# A nanobody against a DJ-1/PfpI domain protein

The surface covered by this nanobody was formed by helices and neighboring loops of a DJ-1/PfpI domain-containing protein from Ustilaginaceae. On one side, a helix ended in alanines and a methionine. On the other, a helix near the C-terminus mixed charged and nonpolar side chains before running into a proline-containing tail.

Target sequence: MSEQNGKKLAVGIVLYDGVTQLDYIGPLTAFAPHFRTYLLHHTLDAVTTDIDAVMALPTATFDQVDQVDILMVPGAPNKHINRLLCDTRFLAQLRRLGSGAQYITSVCTGSLLLARAGLLDGFKATSHWSALEVLAAMGIETVKQRVVHDRNRITAGGVTAGIDFGLTLLEKLKGIDAAKLTQLMMEYDPAPPINAGSPEGAGEKLTAFARQSSKKDVDEGIRIVATPAPL

Starting nanobody: QVQLVESGGGLVQAGGSLRLSCAASGFISNVNLMGWYRQAPGKQRELVAAINVLGYAVYADFVEGRFTISRGNAKNTVYLQMNSLSVEDTAVYYCATTAITPRKVRKFYWGQGTQVTVSS

Co-folded model of the target and the binder:
Amino acid sequence: MSEQNGKKLAVGIVLYDGVTQLDYIGPLTAFAPHFRTYLLHHTLDAVTTDIDAVMALPTATFDQVDQVDILMVPGAPNKHINRLLCDTRFLAQLRRLGSGAQYITSVCTGSLLLARAGLLDGFKATSHWSALEVLAAMGIETVKQRVVHDRNRITAGGVTAGIDFGLTLLEKLKGIDAAKLTQLMMEYDPAPPINAGSPEGAGEKLTAFARQSSKKDVDEGIRIVATPAPL
Amino acid sequence: QVQLVESGGGLVQAGGSLRLSCAASGFISNVNLMGWYRQAPGKQRELVAAINVLGYAVYADFVEGRFTISRGNAKNTVYLQMNSLSVEDTAVYYCATTAITPRKVRKFYWGQGTQVTVSS
Repeated sequence: MSEQNGKKLAVGIVLYDGVTQLDYIGPLTAFAPHFRTYLLHHTLDAVTTDIDAVMALPTATFDQVDQVDILMVPGAPNKHINRLLCDTRFLAQLRRLGSGAQYITSVCTGSLLLARAGLLDGFKATSHWSALEVLAAMGIETVKQRVVHDRNRITAGGVTAGIDFGLTLLEKLKGIDAAKLTQLMMEYDPAPPINAGSPEGAGEKLTAFARQSSKKDVDEGIRIVATPAPL
Repeated sequence: QVQLVESGGGLVQAGGSLRLSCAASGFISNVNLMGWYRQAPGKQRELVAAINVLGYAVYADFVEGRFTISRGNAKNTVYLQMNSLSVEDTAVYYCATTAITPRKVRKFYWGQGTQVTVSS
């Protein structure tokens, strides 16, 4: 008892140019009262997000943080993911932080970065619904589910699934009462005004249209991971 | 261990067609991405086409529309139908796959290659 008092678990949320801001802000909102939170990047310079008007300010560099208890990797539009699938310096930081973490987690297309770093080999996982083919191309057993738990890997679907993930992880680590209070204060009781939040709800025509808009970048992602690397 | 056997290469005149086949054997339950690659003399090996376990196919820009990759349902077999061949398609064509070994390490496995020669 006495040796555990006063120490918060550390969450390392990885930032990069083009990150989907809601992918990390959702779970961060659930985490912030309960965990020590780092927003990590190579430098402390502000990074761009998927929203032109929104920049993200890192709170620490990768080099300043030796270890995190929870690694959380948000996603981005596939063009930014594809750049990072080729970024050996970035991927090395994911491997380093993941090797020391109790939980290795992602939201949206962030699971593609975990998979590329070798952190999902042999685990079931999910991604944004439009990018599951890239995850499968890396040999990952893909599951179409909002939040997928496989041992200490927790991967969430697109964007708002990060809120579900954040509350689920909070329940695991701080208990049901902390999770309920946090959920209540967030007023997280969604009542979507329309029913198109998944391919099933949106129907085949709308889903096919949306897939076409991302097809170029999804195909490029598969070509990148299909290219053999010297191992 | 995954072993790959290619067949179907040969000599063909420009404008002609060839169908390449590749059969994977061994530890095939972990075969996730299968692809065709080519290497012309003095050039780097380059992706031609790949197909994932879900049947989703991608092609290099230089071959889109002329070649079709497909996967056999009963065996871990991949085919490359090559139409409208030109002399620039002359190369050794390799089948490759990725699999996760029992030690949870992703590994690339290559076939021996099959020569495709397109004459004008």

None of these binders was made or assayed, and all structures and effects on binding are predictions. Residues are numbered sequentially along each chain, without an antibody numbering scheme.

In the starting model, binder Leu33 in CDR1 lay against target Ala137 and Ala226. Binder Tyr56 and Val58 in CDR2 covered target Asp219 and Ile222, while CDR3 reached target Met138 and Pro228. The framework also took part, with binder Tyr37 and Leu47 meeting target Ala226. Each trial introduced mutations into the best design so far, called the reference, and was compared with it.

## The CDR2 edge and the target's tail

Trial 1 changed binder tyrosine 59 to proline in CDR2, and predicted binding was improved. Both residues hydrogen bonded to target Arg223 through their backbone, so that contact did not need the aromatic ring. Nearby, binder Asp61 gained a salt bridge to the same arginine. Proline restricts backbone rotation and may have held this segment in a shape that suited the charge pair. The Pro59 design became the reference.

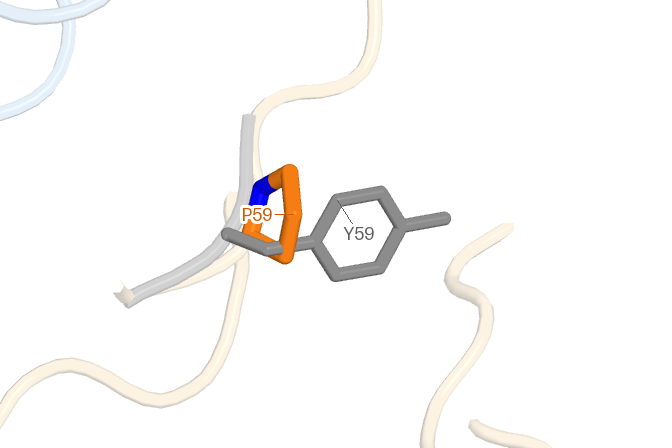
Tyrosine 59 to proline, with the old side chain gray and the new one orange; target residues are blue in the close-ups, but none lies near enough to appear here. Dashes in these pictures mark polar contacts in a single prediction; only those that persist from model to model count as bonds in the text.

In trial 2, binder phenylalanine 108 to glutamine in CDR3 ranked far worse. The phenyl ring had rested against target Pro228, whereas the variant could not be placed reliably on the target. Aromatic faces pair well with proline rings, and a flexible, polar amide was probably a poor substitute. Phe108 was retained.

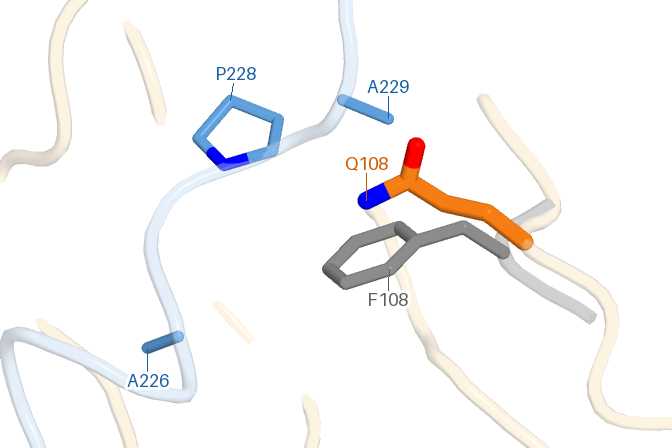
Phenylalanine 108 to glutamine, with target Ala226, Pro228 and Ala229.

## The charge pairs at target Asp121 and Arg223

Trial 3 combined binder proline 59 to tyrosine with arginine 106 to lysine in CDR3, a pair predicted to weaken binding. In the reference, Arg106 formed a salt bridge with target Asp121, lay against target Met138 and hydrogen bonded to its backbone. Lysine kept both polar interactions, but its packing shifted from Met138 to Asp121. Tyr59 kept the backbone bond to target Arg223, while the salt bridge from binder Asp61 disappeared. Either mutation could have caused the decline, and neither was kept.

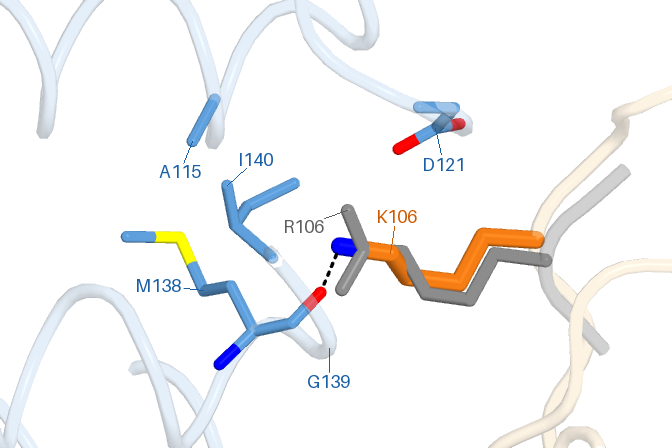
Arginine 106 to lysine, with target Asp121, Met138 and neighboring residues.

Trial 4 made binder arginine 106 to lysine alone, and it too ranked worse. Lysine touched target Asp121 and Met138 and preserved the hydrogen bond to the Met138 backbone, but this time formed no salt bridge. Positive charge alone was apparently insufficient. Arginine's broad guanidinium group donates hydrogen bonds in several directions, which plausibly made it better at serving a carboxylate and a backbone carbonyl together. The reference kept Arg106.

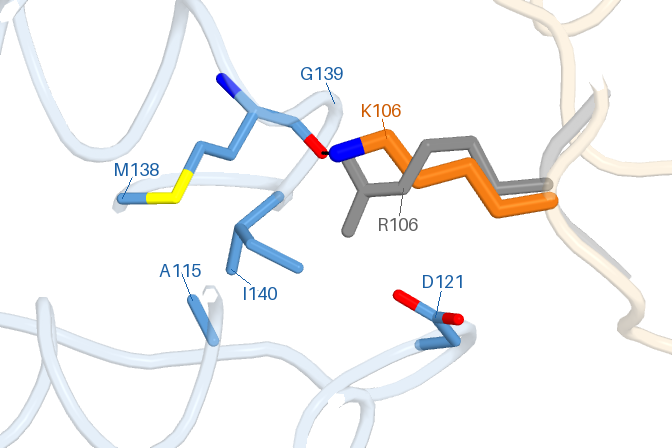
Arginine 106 to lysine as a single mutation, with target Ala115, Asp121, Met138, Gly139 and Ile140.

## The two helices and their borders

Trial 5 changed binder leucine 33 to alanine in CDR1 and lysine 104 to glycine in CDR3. Predicted binding was greatly reduced. Leu33 had spanned target Ala137 and Ala226, one on each helix, while Lys104 had sat near the like charge of target Arg151. The variant had no dependable binding arrangement. Lost nonpolar contact may have outweighed any relief of repulsion, or glycine may have loosened the loop in this setting. The effects were not separated, and the variant was dropped.

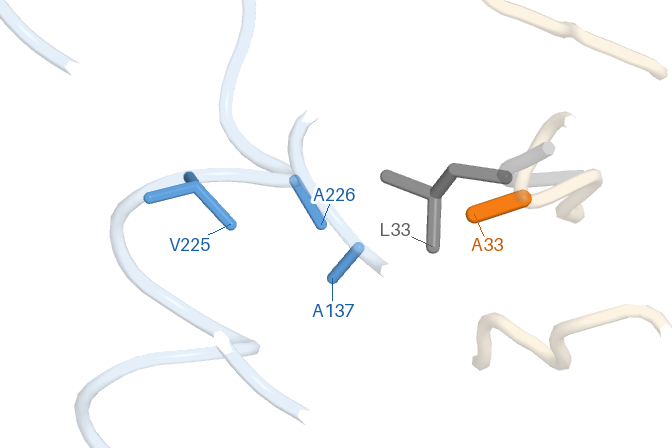
Leucine 33 to alanine, overlaid on the reference pose, with target Ala137, Val225 and Ala226.

Binder proline 59 to tryptophan, in trial 6, was expected to hurt binding. The backbone hydrogen bond to target Arg223 survived, but binder Asp61 again lost its salt bridge, and the large indole added no contact. Both aromatic residues tried here lacked that bridge, supporting the inference that proline acted through backbone shape. Pro59 stayed.

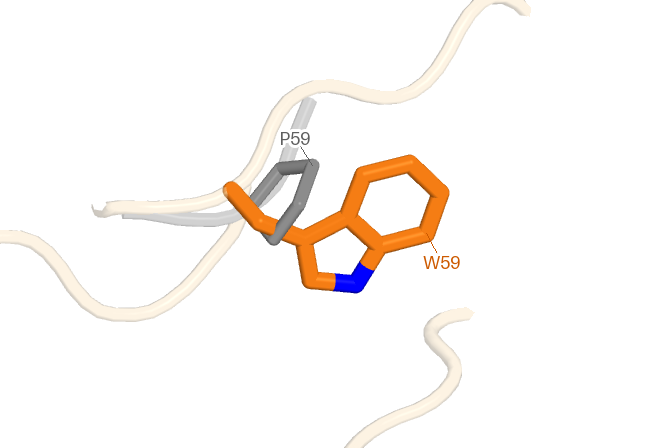
Proline 59 to tryptophan, with no target residue close enough to be drawn.

## The C-terminal helix and tail

Trial 7 introduced binder valine 58 to lysine, arginine 106 to lysine and phenylalanine 108 to arginine, and the combination ranked far worse. Val58 had fitted against target Asp219, Ile222 and Arg223, Arg106 had linked target Asp121 and Met138, and Phe108 had covered target Pro228. No trustworthy complex emerged to show new contacts. Placing long, charged side chains at two packing positions probably compounded the cost already seen for Lys106. All three mutations were discarded.

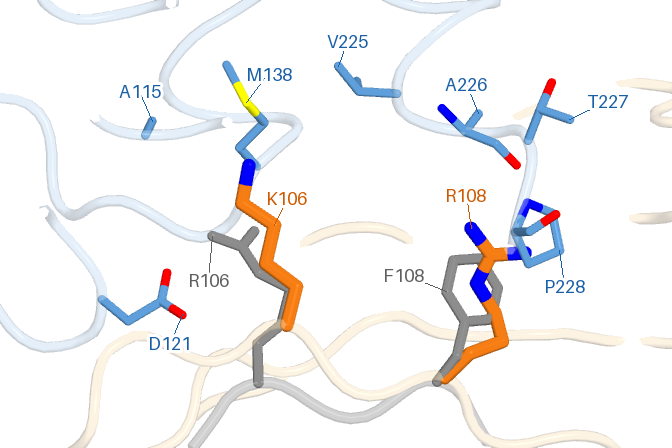
Arginine 106 to lysine and phenylalanine 108 to arginine, overlaid on the reference pose, with target residues including Asp121, Met138 and Pro228.

In trial 8, binder alanine 50 to methionine in CDR2 and phenylalanine 108 to tryptophan were together predicted to weaken binding sharply. Ala50 had only grazed target Ala226, close to where Phe108 met target Pro228. Enlarging both side chains may have crowded this region, but the variant's position was too uncertain to show a clash or implicate either mutation. The reference stood.

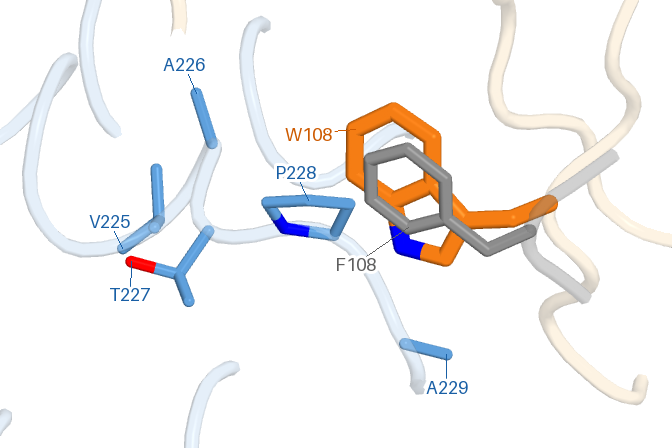
Phenylalanine 108 to tryptophan, with target Val225 through Ala229.

Trial 9 paired binder leucine 33 to glycine with phenylalanine 108 to leucine, and predicted binding was again much reduced. Glycine removed the side chain that had reached target Ala137 and Ala226, while leucine offered target Pro228 no aromatic face. The model settled on no convincing placement, perhaps because two nonpolar contacts had been thinned at once. Neither mutation was carried forward.

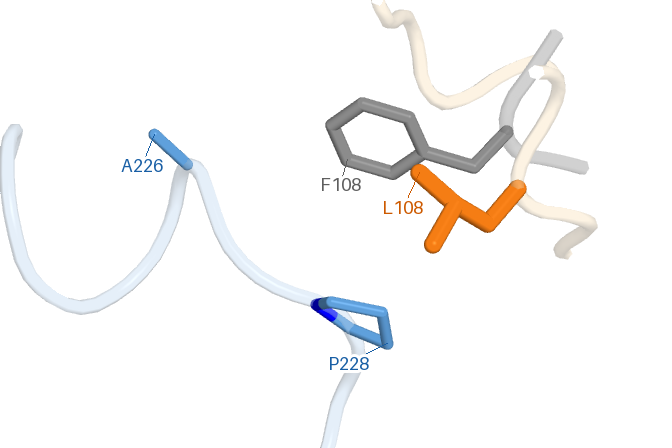
Phenylalanine 108 to leucine, with target Ala226 and Pro228.

Trial 10 paired binder leucine 33 to alanine with phenylalanine 108 to tryptophan. This design ranked far better and became the reference. Ala33 still touched target Ala137 but no longer reached Ala226, while Trp108 spread across target Ala226, Thr227 and Pro228. Elsewhere, binder Arg106 lost its packing against target Met138, and binder Trp110 lost contact with target Pro228.

The indole's wider coverage of the tail plausibly outweighed these losses, although neither mutation was tried alone. Each had already appeared in a variant that ranked far worse, showing how a poor combination can conceal mutations that are useful with other partners.

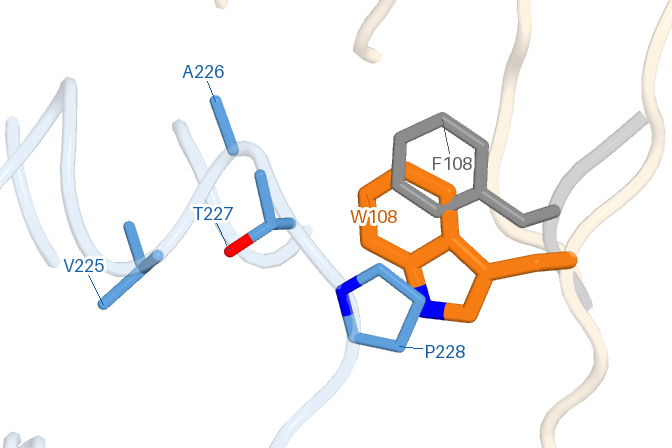
Phenylalanine 108 to tryptophan, with target Val225, Ala226, Thr227 and Pro228.

## The CDR3 contacts

Trial 11 changed binder threonine 98 to serine, threonine 101 to serine and tryptophan 108 to aspartate, which together were expected to hurt binding severely. Thr98 had only brushed target Met138, and Thr101 had made no consistent contact. Loss of the indole over target Ala226 through Pro228 was therefore the likeliest cause, particularly as aspartate is small and costly to bury. Without a reliable model of the triple mutant, this remained an inference. The reference was unchanged.

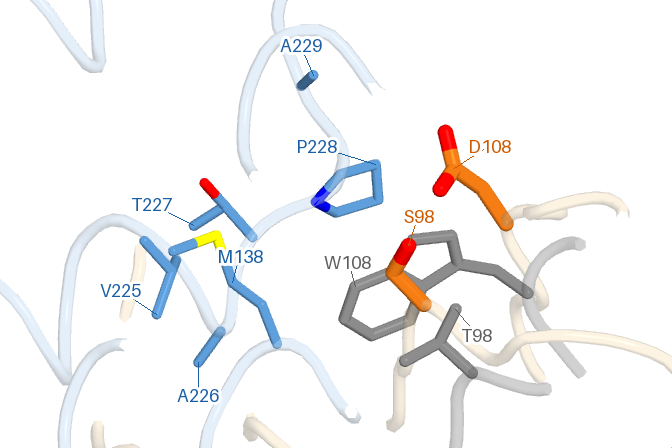
Tryptophan 108 to aspartate and threonine 98 to serine, with target Met138 and Val225 through Ala229.

With binder arginine 106 to asparagine, in trial 12, predicted binding was greatly reduced. Arginine had still provided the salt bridge to target Asp121 and the hydrogen bond to the target Met138 backbone, and the variant could not be positioned with confidence. Asparagine is neutral and much shorter, so it probably could not connect these sites. Arg106 was retained.

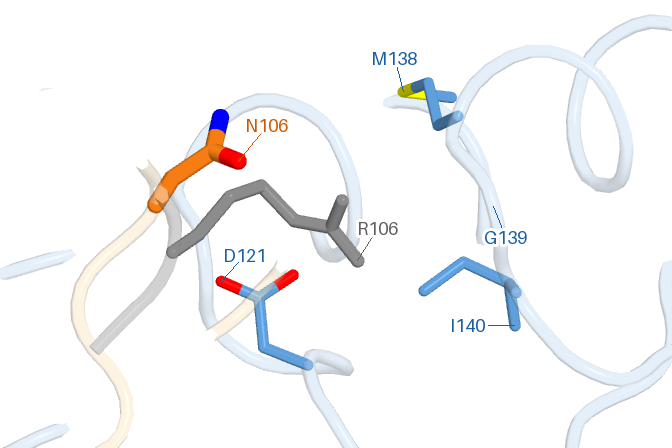
Arginine 106 to asparagine, overlaid on the reference pose, with target Asp121, Met138, Gly139 and Ile140.

## The alanine patch beneath CDR1 and CDR2

Trial 13 combined binder alanine 33 to leucine, valine 53 to isoleucine in CDR2, and lysine 104 to glycine. The set was predicted to strengthen binding and became the reference. Leu33 reached target Ile222 and Ala226 as well as Ala137, linking the two helices. Val53 had touched target Ala136, but Ile53 made no persistent contact. Gly104 lightly contacted target Asp121, whereas Lys104 had no steady partner in the preceding reference.

The surroundings also shifted. Binder Asn32 gained packing against target Ala136, as did binder Tyr56 against target Asp219. Binder Asn52 lost its hydrogen bond to the target Glu133 backbone and its contacts with target Ala136 and Ala137. Leucine's longer reach offered a plausible explanation for the gain, but no single mutation could be credited. Trp108 evidently did not require a small residue at position 33.

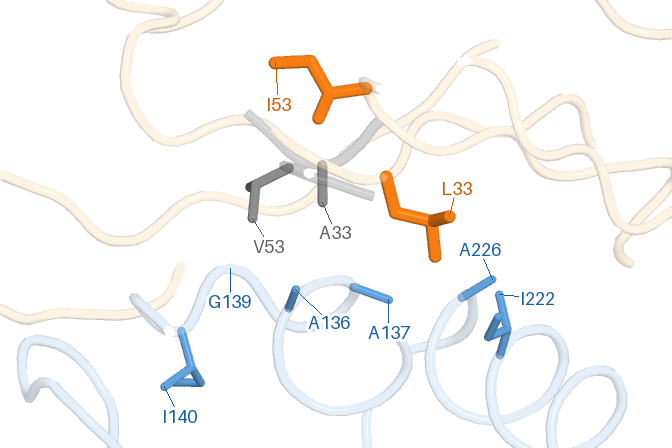
Alanine 33 to leucine and valine 53 to isoleucine, with target residues including Ala136, Ala137, Ile222 and Ala226.

In trial 14, binder asparagine 32 to aspartate and leucine 33 to isoleucine, both in CDR1, ranked far worse. Asp32 left target Ala136 and only skimmed target Gly139. Ile33 kept target Ala137 and Ala226 but missed Ile222. Binder Asn52 recovered its earlier contacts, while binder Tyr56 lost a hydrogen bond to target Lys215 and its packing against target Asp219. A charge beside the nonpolar patch, or branching closer to the backbone at position 33, may have altered how the loops sat. Neither mutation was kept.

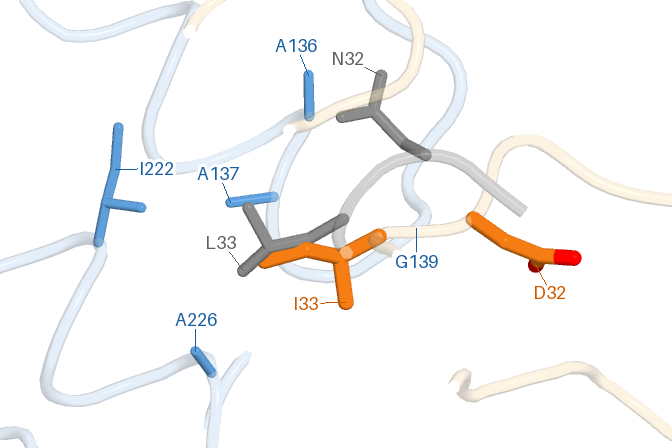
Leucine 33 to isoleucine and asparagine 32 to aspartate, with target Ala136, Ala137, Gly139, Ile222 and Ala226.

## The interface as a whole

The best design came from trial 13. It ranked far better than the start and had a confidently predicted interface. Its net mutations were valine 53 to isoleucine, tyrosine 59 to proline, lysine 104 to glycine and phenylalanine 108 to tryptophan.

Final nanobody: QVQLVESGGGLVQAGGSLRLSCAASGFISNVNLMGWYRQAPGKQRELVAAINILGYAVPADFVEGRFTISRGNAKNTVYLQMNSLSVEDTAVYYCATTAITPRGVRKWYWGQGTQVTVSS

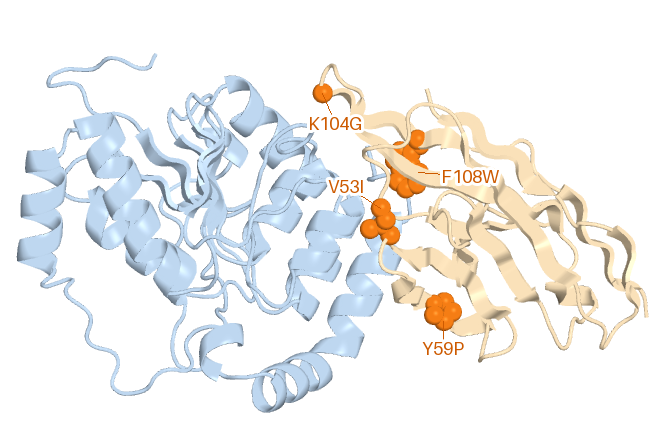
The final complex, with the target pale blue, the binder pale orange and side chains that differ from the start shown as orange spheres.

The predictions favored a broad aromatic side chain at binder position 108, with tryptophan covering target Ala226 through Pro228, and arginine at 106 to join target Asp121 to the Met138 backbone. They preferred proline at 59, whose backbone met target Arg223, and the best combination placed leucine at 33 across both helices. Binder Asn32, Tyr37, Leu47, Tyr56, Val58 and Ile100 completed the modelled interface, although none was varied alone.

The predictions disfavored polar or charged replacements at binder position 108, lysine or asparagine at 106, and aromatic residues at 59. On evidence from combinations only, they also argued against new charges at 32 or 58, methionine at 50, and shortening residue 33 without tryptophan at 108.